# A nanobody interface on a Trichostrongylidae tautomerase domain protein

The target was a tautomerase domain-containing protein from Trichostrongylidae, and the sequence used may represent a single domain. Its site combined a helical surface, a hydrophobic strand and neighboring loops. All structures and binding outcomes were computed, and none was measured.

Target sequence: MPMVRVATNLPDKDVPANFEERLTDLLAESMNKPRARIAVEMMAGQRIMHGGVRNPVVLIKVHILYL

Starting nanobody (VHH): QVQLVESGGGLVQAGGSLRLSCAASGRTSSNIAMGWFRQAQGKEREFVATIFTLIDKTYYTNSVKGRFTISRDDATNTVYLQMNSLKPEDTAIYYCAAARLSSIIDFGDADSFGYWGQGTQVTVSS

Folding the sequences together gives this model.
Amino acid sequence: MPMVRVATNLPDKDVPANFEERLTDLLAESMNKPRARIAVEMMAGQRIMHGGVRNPVVLIKVHILYL
Amino acid sequence: QVQLVESGGGLVQAGGSLRLSCAASGRTSSNIAMGWFRQAQGKEREFVATIFTLIDKTYYTNSVKGRFTISRDDATNTVYLQMNSLKPEDTAIYYCAAARLSSIIDFGDADSFGYWGQGTQVTVSS
Repeated sequence: MPMVRVATNLPDKDVPANFEERLTDLLAESMNKPRARIAVEMMAGQRIMHGGVRNPVVLIKVHILYL
Repeated sequence: QVQLVESGGGLVQAGGSLRLSCAASGRTSSNIAMGWFRQAQGKEREFVATIFTLIDKTYYTNSVKGRFTISRDDATNTVYLQMNSLKPEDTAIYYCAAARLSSIIDFGDADSFGYWGQGTQVTVSS
């Protein structure tokens, strides 16, 4: 079962309430897996620097959980 | 797997407007960001504007804020750049770019974008 963790320096107010649903749909299509087999976690408002600057950044980590 | 085709470039007088279009085809449902970069003669390619498609958030380089607007039409998988109050320093080849799901996406960094169009020339005369 894929678990996807998303971290961003965008504030929470800038992330739509349906983000996790939309990402689940994208992952279900791209991985050819049912929505019930996908978990998505969003961590907004994180302190992230990339390349020495604070551009808007999204970090995505995919974990495969075998059960 | 994603093809990007730009259109709408051309010659325009300073103070004028142009609208660039970028039609995406192929497996476009996996694009998580699209954007515009430009390259003036003798310079490195630079960030212009990006839209994070899952959030509908837009980001602009400082020199175009208030003059350029990026937007997206979900039904046609097309991204637009409305360019107003054009200046001679906006003269460049404008490239459409797309990023798919990856471990790091920096919306102002060309290296985050794996798919690129052929470019369209914009020339602003004084």

In the starting model, the binder's CDR3 paired with the target strand, CDR2 reached between that strand and the helical surface, and CDR1 met target E29. Each step made one or two substitutions in the parent sequence, the best design at that point. Numbering is sequential along each chain, and residues belong to the binder unless marked as the target's.

## The CDR3 strand

Step 1 concerned I105A, and predicted binding worsened. I105 had shared a backbone hydrogen bond with target V58. Alanine can make the same bond, but the variant could not be placed reliably, which suggested that the side chain also mattered, perhaps through isoleucine's preference for an extended strand. I105 stayed.

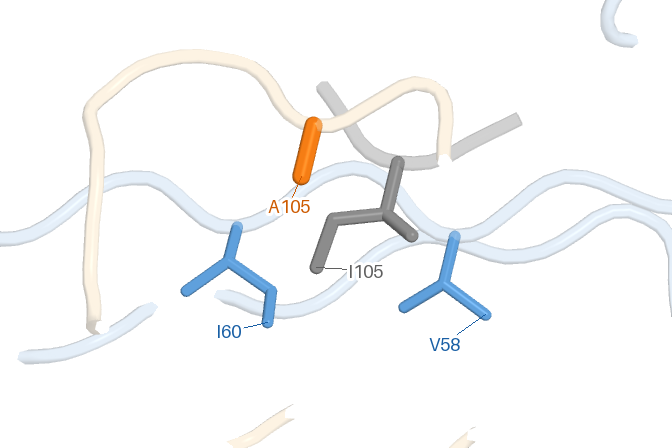
I105A is shown near target V58 and I60, with the old side chain gray, the new one orange and target residues blue. The close-ups each come from a single predicted structure, whose polar contacts are dashed; the text goes by what most predictions agree on, which may be fewer bonds.

In step 2, L101R + I104T appeared to disfavor predicted binding strongly, and the pair was dropped. L101 had rested against target I60, and I104 against target H50, V57 and L59. No dependable binding mode emerged. Bringing a charge and a smaller polar side chain to this largely hydrophobic surface probably cost packing, though either substitution could have been responsible.

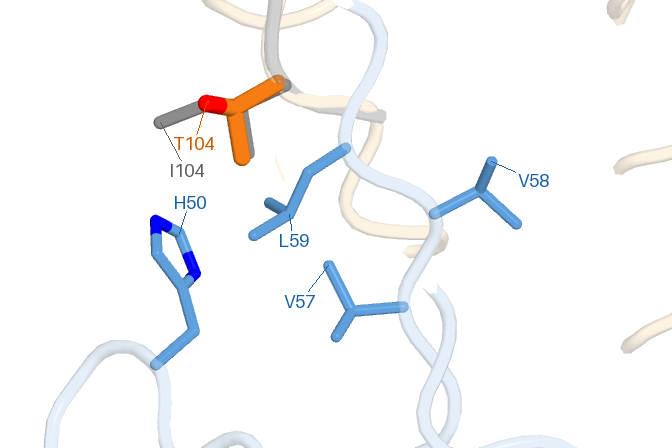
I104T is shown with target H50, V57, V58 and L59.

## CDR2 and the CDR1 rim

Swapping in I55T + K57H at step 3 gave a stronger predicted binder, which became the parent sequence. The smaller T55 kept isoleucine's contacts with target P16 and F19. H57 gave up lysine's salt bridge to target D14 but lay against both target D14 and L10, while Y59 gained a hydrogen bond to target N55. The salt bridge thus seemed dispensable, although neither substitution could be credited alone.

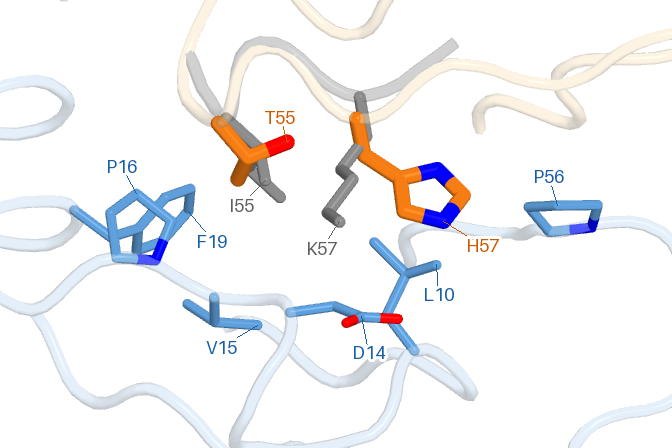
I55T + K57H is shown with target L10, D14, P16 and F19.

The S30G + A110K variant of step 4 was predicted to bind more tightly than the parent sequence and replaced it. In CDR1, S30 had grazed target L26 and target S30, and glycine grazed only the former. Position 110 in CDR3 had no lasting contact before or after. Elsewhere, F52 gained packing against target L10, I105 against target V58 and F107 against target V57, which D106 no longer touched. The benefit may have come indirectly, from the loops settling differently.

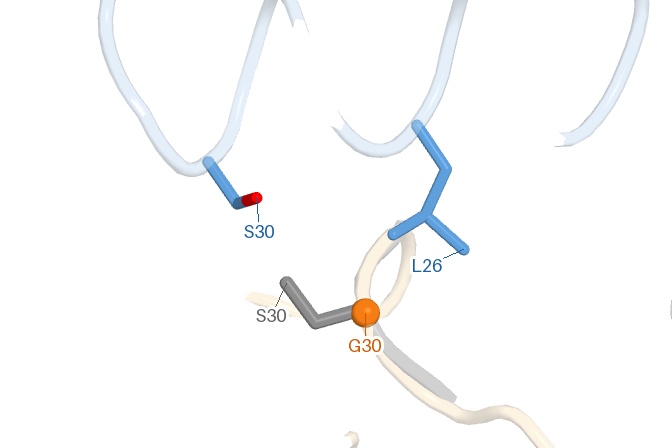
Binder S30G is shown beside target L26 and S30.

Once Y59N was introduced in step 5, the binder became weaker in the prediction, so tyrosine stayed. This CDR2 residue had hydrogen-bonded to target N55 and lain against target N55 and P56. Asparagine retained only the proline contact, probably lacking the reach to serve both.

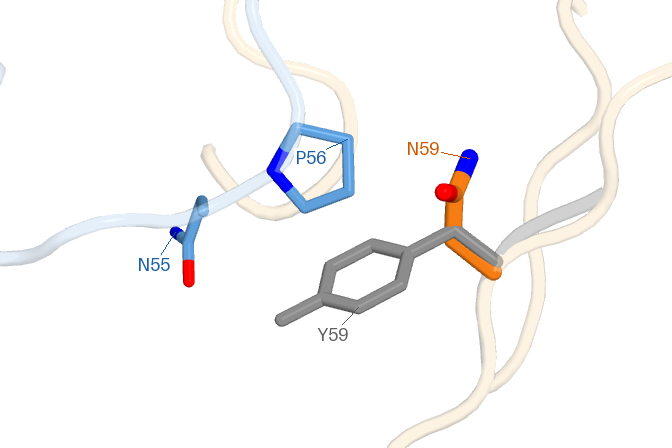
Y59N is shown with target N55 and P56.

With S29N in step 6, the modelled hold on the target was about unchanged, and the parent sequence stood. Both side chains hydrogen-bonded to target E29, suggesting that either small polar donor suited this carboxylate.

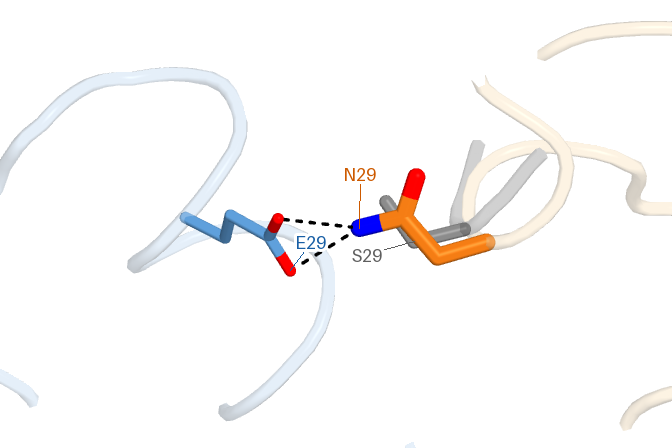
S29N is shown opposite target E29.

Step 7 concerned T53D, and computed binding worsened greatly. The backbone hydrogen bond between position 53 and target R22 survived, but the packing that F52, I105 and F107 had gained in step 4 disappeared. An acid near arginine might seem attractive, yet no salt bridge appeared. Aspartate may instead have disturbed the seating of CDR2, and T53 was retained.

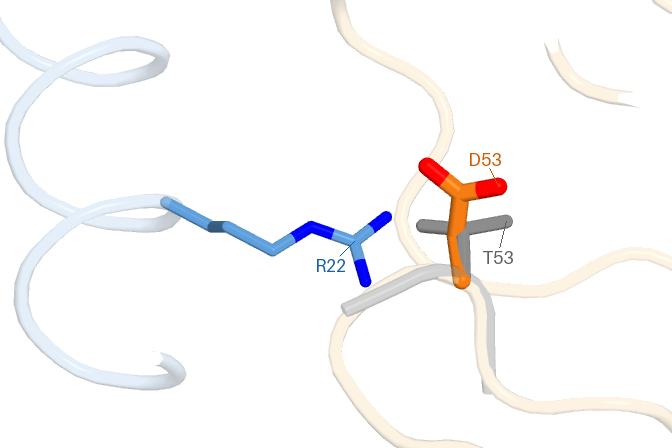
T53D is shown beside target R22.

## The target strand and its flanking surfaces

In step 8, I104Y + D106H appeared to disfavor predicted binding strongly and was set aside. I104 had nestled against target H50 and L59, while D106 had hydrogen-bonded to target H50 and N55. The variant had no reliable placement. Two bulkier rings could have crowded the strand pairing or broken those bonds, but their effects could not be separated.

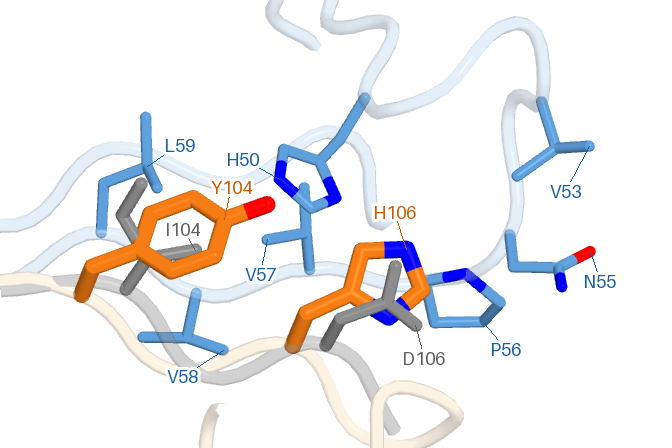
I104Y + D106H is shown with target H50, N55, V57 and L59.

Swapping in S103R + F107Y at step 9 left a far weaker predicted binder, and neither substitution was kept. Positions 103 and 107 preserved their backbone bonds to target I60 and P56, respectively. Y107 still touched target P56 but lost target V57 and V58, while F52 lost target L10 and I105 its packing against target V58. Either the long, charged arginine or the added hydroxyl might have shifted the loop.

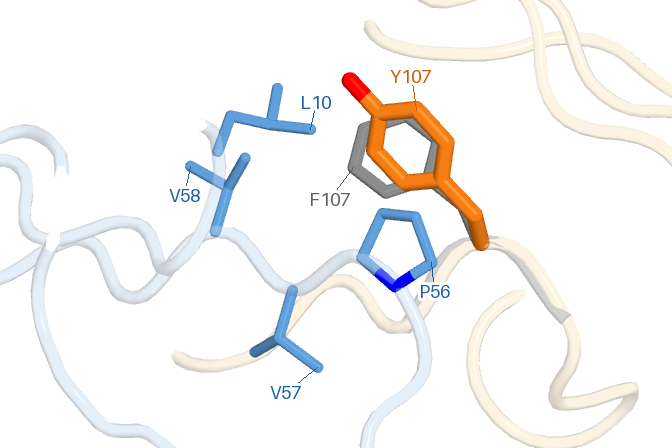
F107Y is shown with target L10, P56, V57 and V58.

The L54M + L101V variant of step 10 was predicted to bind less tightly than the parent sequence and was discarded. M54 in CDR2 still met target F19, R22 and L23, and V101 still met target I60. I105 lost its packing against target V58, while D106 regained target V57. The contacts explained little, though flexible methionine or shorter valine may have fitted less snugly than leucine.

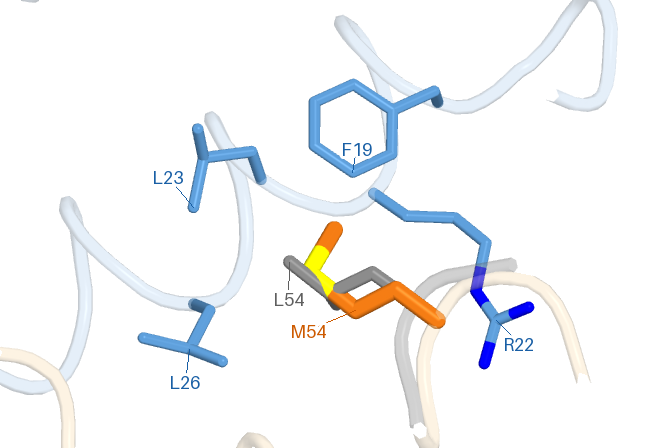
L54M is shown with target F19, R22, L23 and L26.

Once F107L was introduced in step 11, the binder became tighter in the prediction, giving a new parent sequence. Leucine kept the backbone bond and packing with target P56 but released target V57 and V58. F52 exchanged target F19 for target P56 and V57, and T55 reached target L10. The smaller side chain plausibly made room for CDR2. Since Y107 had lost the same valine contacts, that loss alone seemed unlikely to explain step 9.

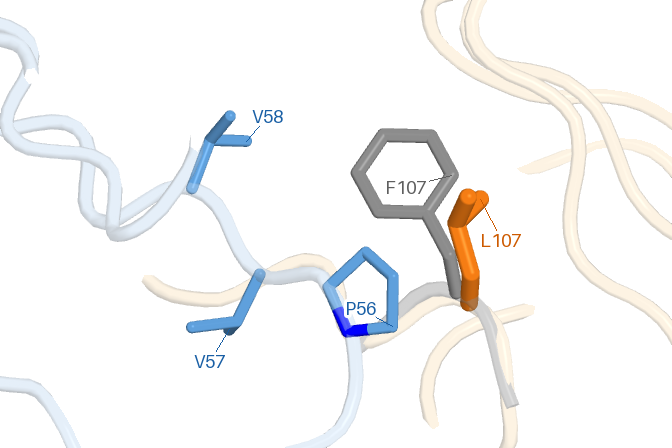
F107L is shown with target P56, V57 and V58.

With D106S in step 12, the modelled hold loosened, and aspartate stayed. D106 had both packed against and hydrogen-bonded to target H50 and N55, whereas serine touched only target V57. The carboxylate apparently bridged two polar partners that a short hydroxyl could not.

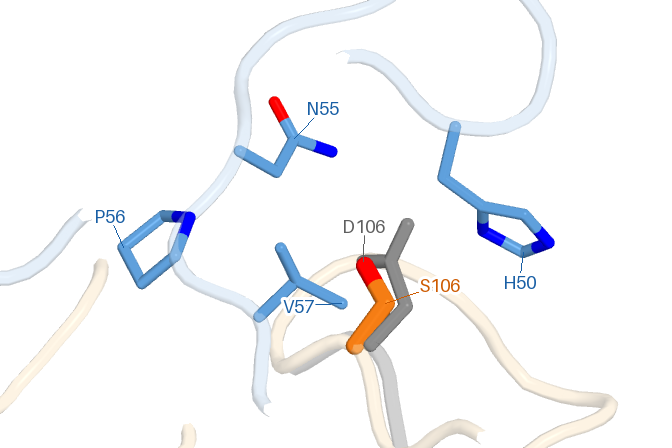
D106S is shown with target H50, N55, P56 and V57.

Step 13 concerned R27Q + I105L, and predicted binding worsened, leaving the parent sequence in place. Position 27 in CDR1 had no persistent contact either way, yet nearby S29 lost its hydrogen bond to target E29. L105 preserved both the backbone bond and the packing with target V58. A CDR1 shift or leucine's lower strand preference could have accounted for the decline.

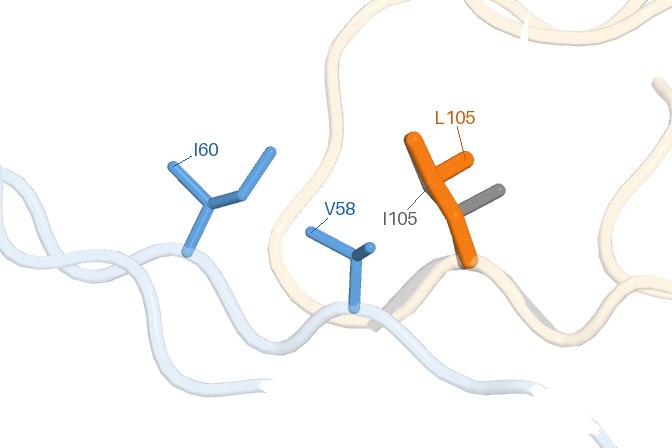
I105L is shown with target V58 and I60.

Taken on its own in step 14, G108P appeared to disfavor predicted binding strongly and was rejected. This CDR3 glycine had only brushed target N55. Proline pressed against that residue, while Y59 and D106 lost their packing with it. The ring may have displaced useful neighbors or prevented a backbone shape available to glycine.

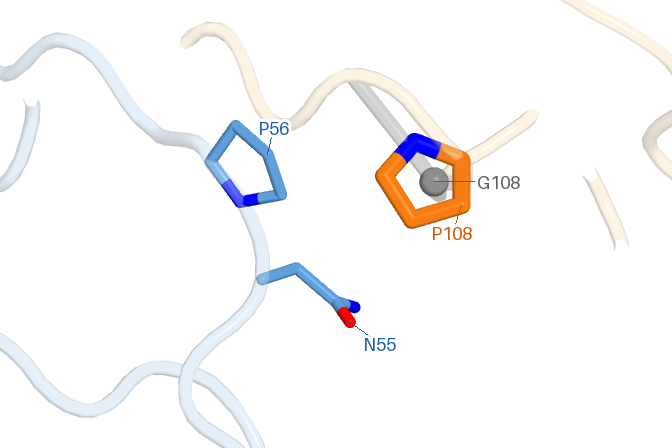
G108P is shown with target N55 and P56.

## The helical surface and adjoining contacts

Swapping in T55L + G108H at step 15 left a far weaker predicted binder, which was not carried forward. L55 kept target P16 and F19 but traded target L10 for V15. H108 packed against and hydrogen-bonded to target N55, and D56 gained a salt bridge to target R22. However, F52 lost target L10, P56 and V57. Added bulk at either position may have unseated F52, outweighing the new polar bonds.

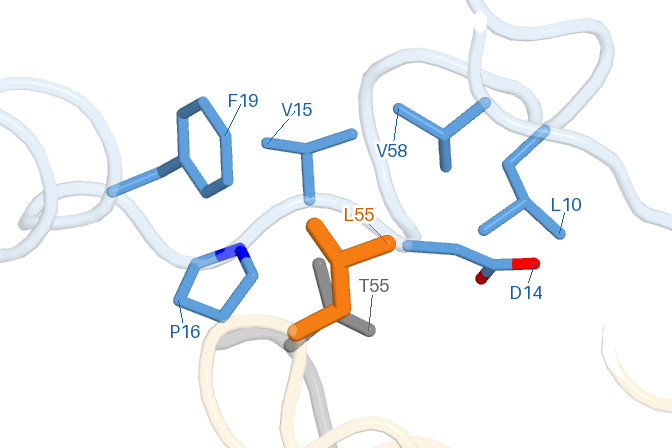
T55L is shown with target L10, V15, P16 and F19.

The L54A + I104L variant of step 16 was predicted to bind far less tightly than the parent sequence and was dropped. A54 retained target F19 but lost the packing with target R22 and L23, along with the backbone hydrogen bond to that arginine. L104 still met target H50 and L59. The contacts pointed toward the truncation at 54, although a cost from I104L could not be excluded.

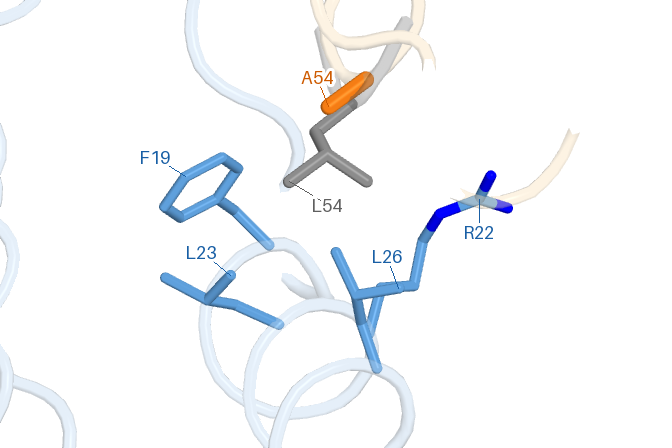
L54A is shown with target F19, R22, L23 and L26.

Once G30M was introduced in step 17, predicted binding became neither clearly tighter nor weaker, and glycine stayed. Methionine lay against target L26 and S30, where glycine had merely skimmed the leucine. Extra packing at this rim may only have offset the cost of ordering a flexible side chain.

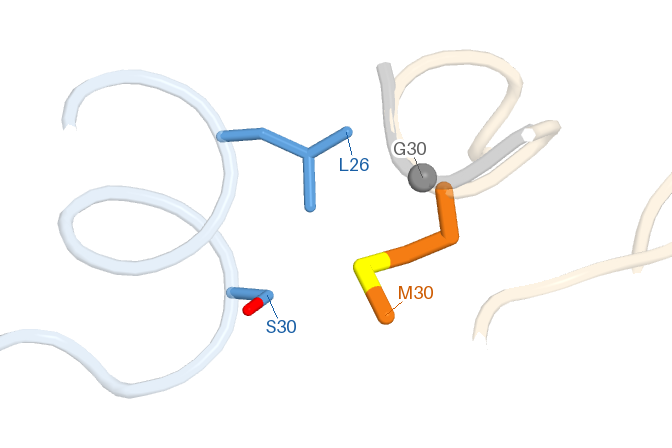
Binder G30M is shown beside target L26 and S30.

## The interface as a whole

The best design came from step 11 and carried S30G + I55T + K57H + F107L + A110K. Its predicted binding was far better than that of the starting nanobody, and its interface was modelled with confidence.

Final sequence: QVQLVESGGGLVQAGGSLRLSCAASGRTSGNIAMGWFRQAQGKEREFVATIFTLTDHTYYTNSVKGRFTISRDDATNTVYLQMNSLKPEDTAIYYCAAARLSSIIDLGDKDSFGYWGQGTQVTVSS

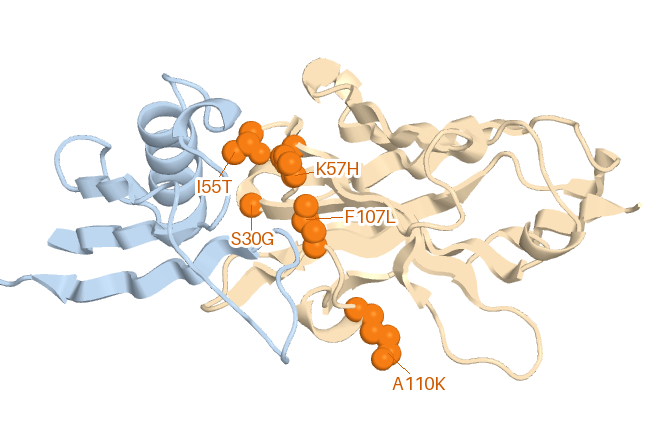
The final complex is shown with the target pale blue, the binder pale orange and side chains that differ from the start as orange spheres.

The predictions favored a CDR3 whose backbone at 103, 105 and 107 paired with target I60, V58 and P56. Hydrophobic L101, I104 and I105 lined that strand, and leucine was preferred to phenylalanine at 107. Aspartate at 106 suited target H50 and N55, with Y59 also reaching the asparagine. In CDR2, the favored arrangement had aromatic F52 against target L10 and the strand, leucine at 54 against the helix, threonine at 53, and T55 together with H57. CDR1 was more tolerant, accepting serine or asparagine at 29 and glycine or methionine at 30.

The predictions argued against shortening Y59, I105 or D106, and against aspartate at 53 or proline at 108. Bulkier or more polar residues along the CDR3 strand, histidine at 108 and replacements for L54 also fared poorly, though only in paired substitutions. Overall, the models favored preserving the close fit of CDR2 and CDR3 over simply adding contacts.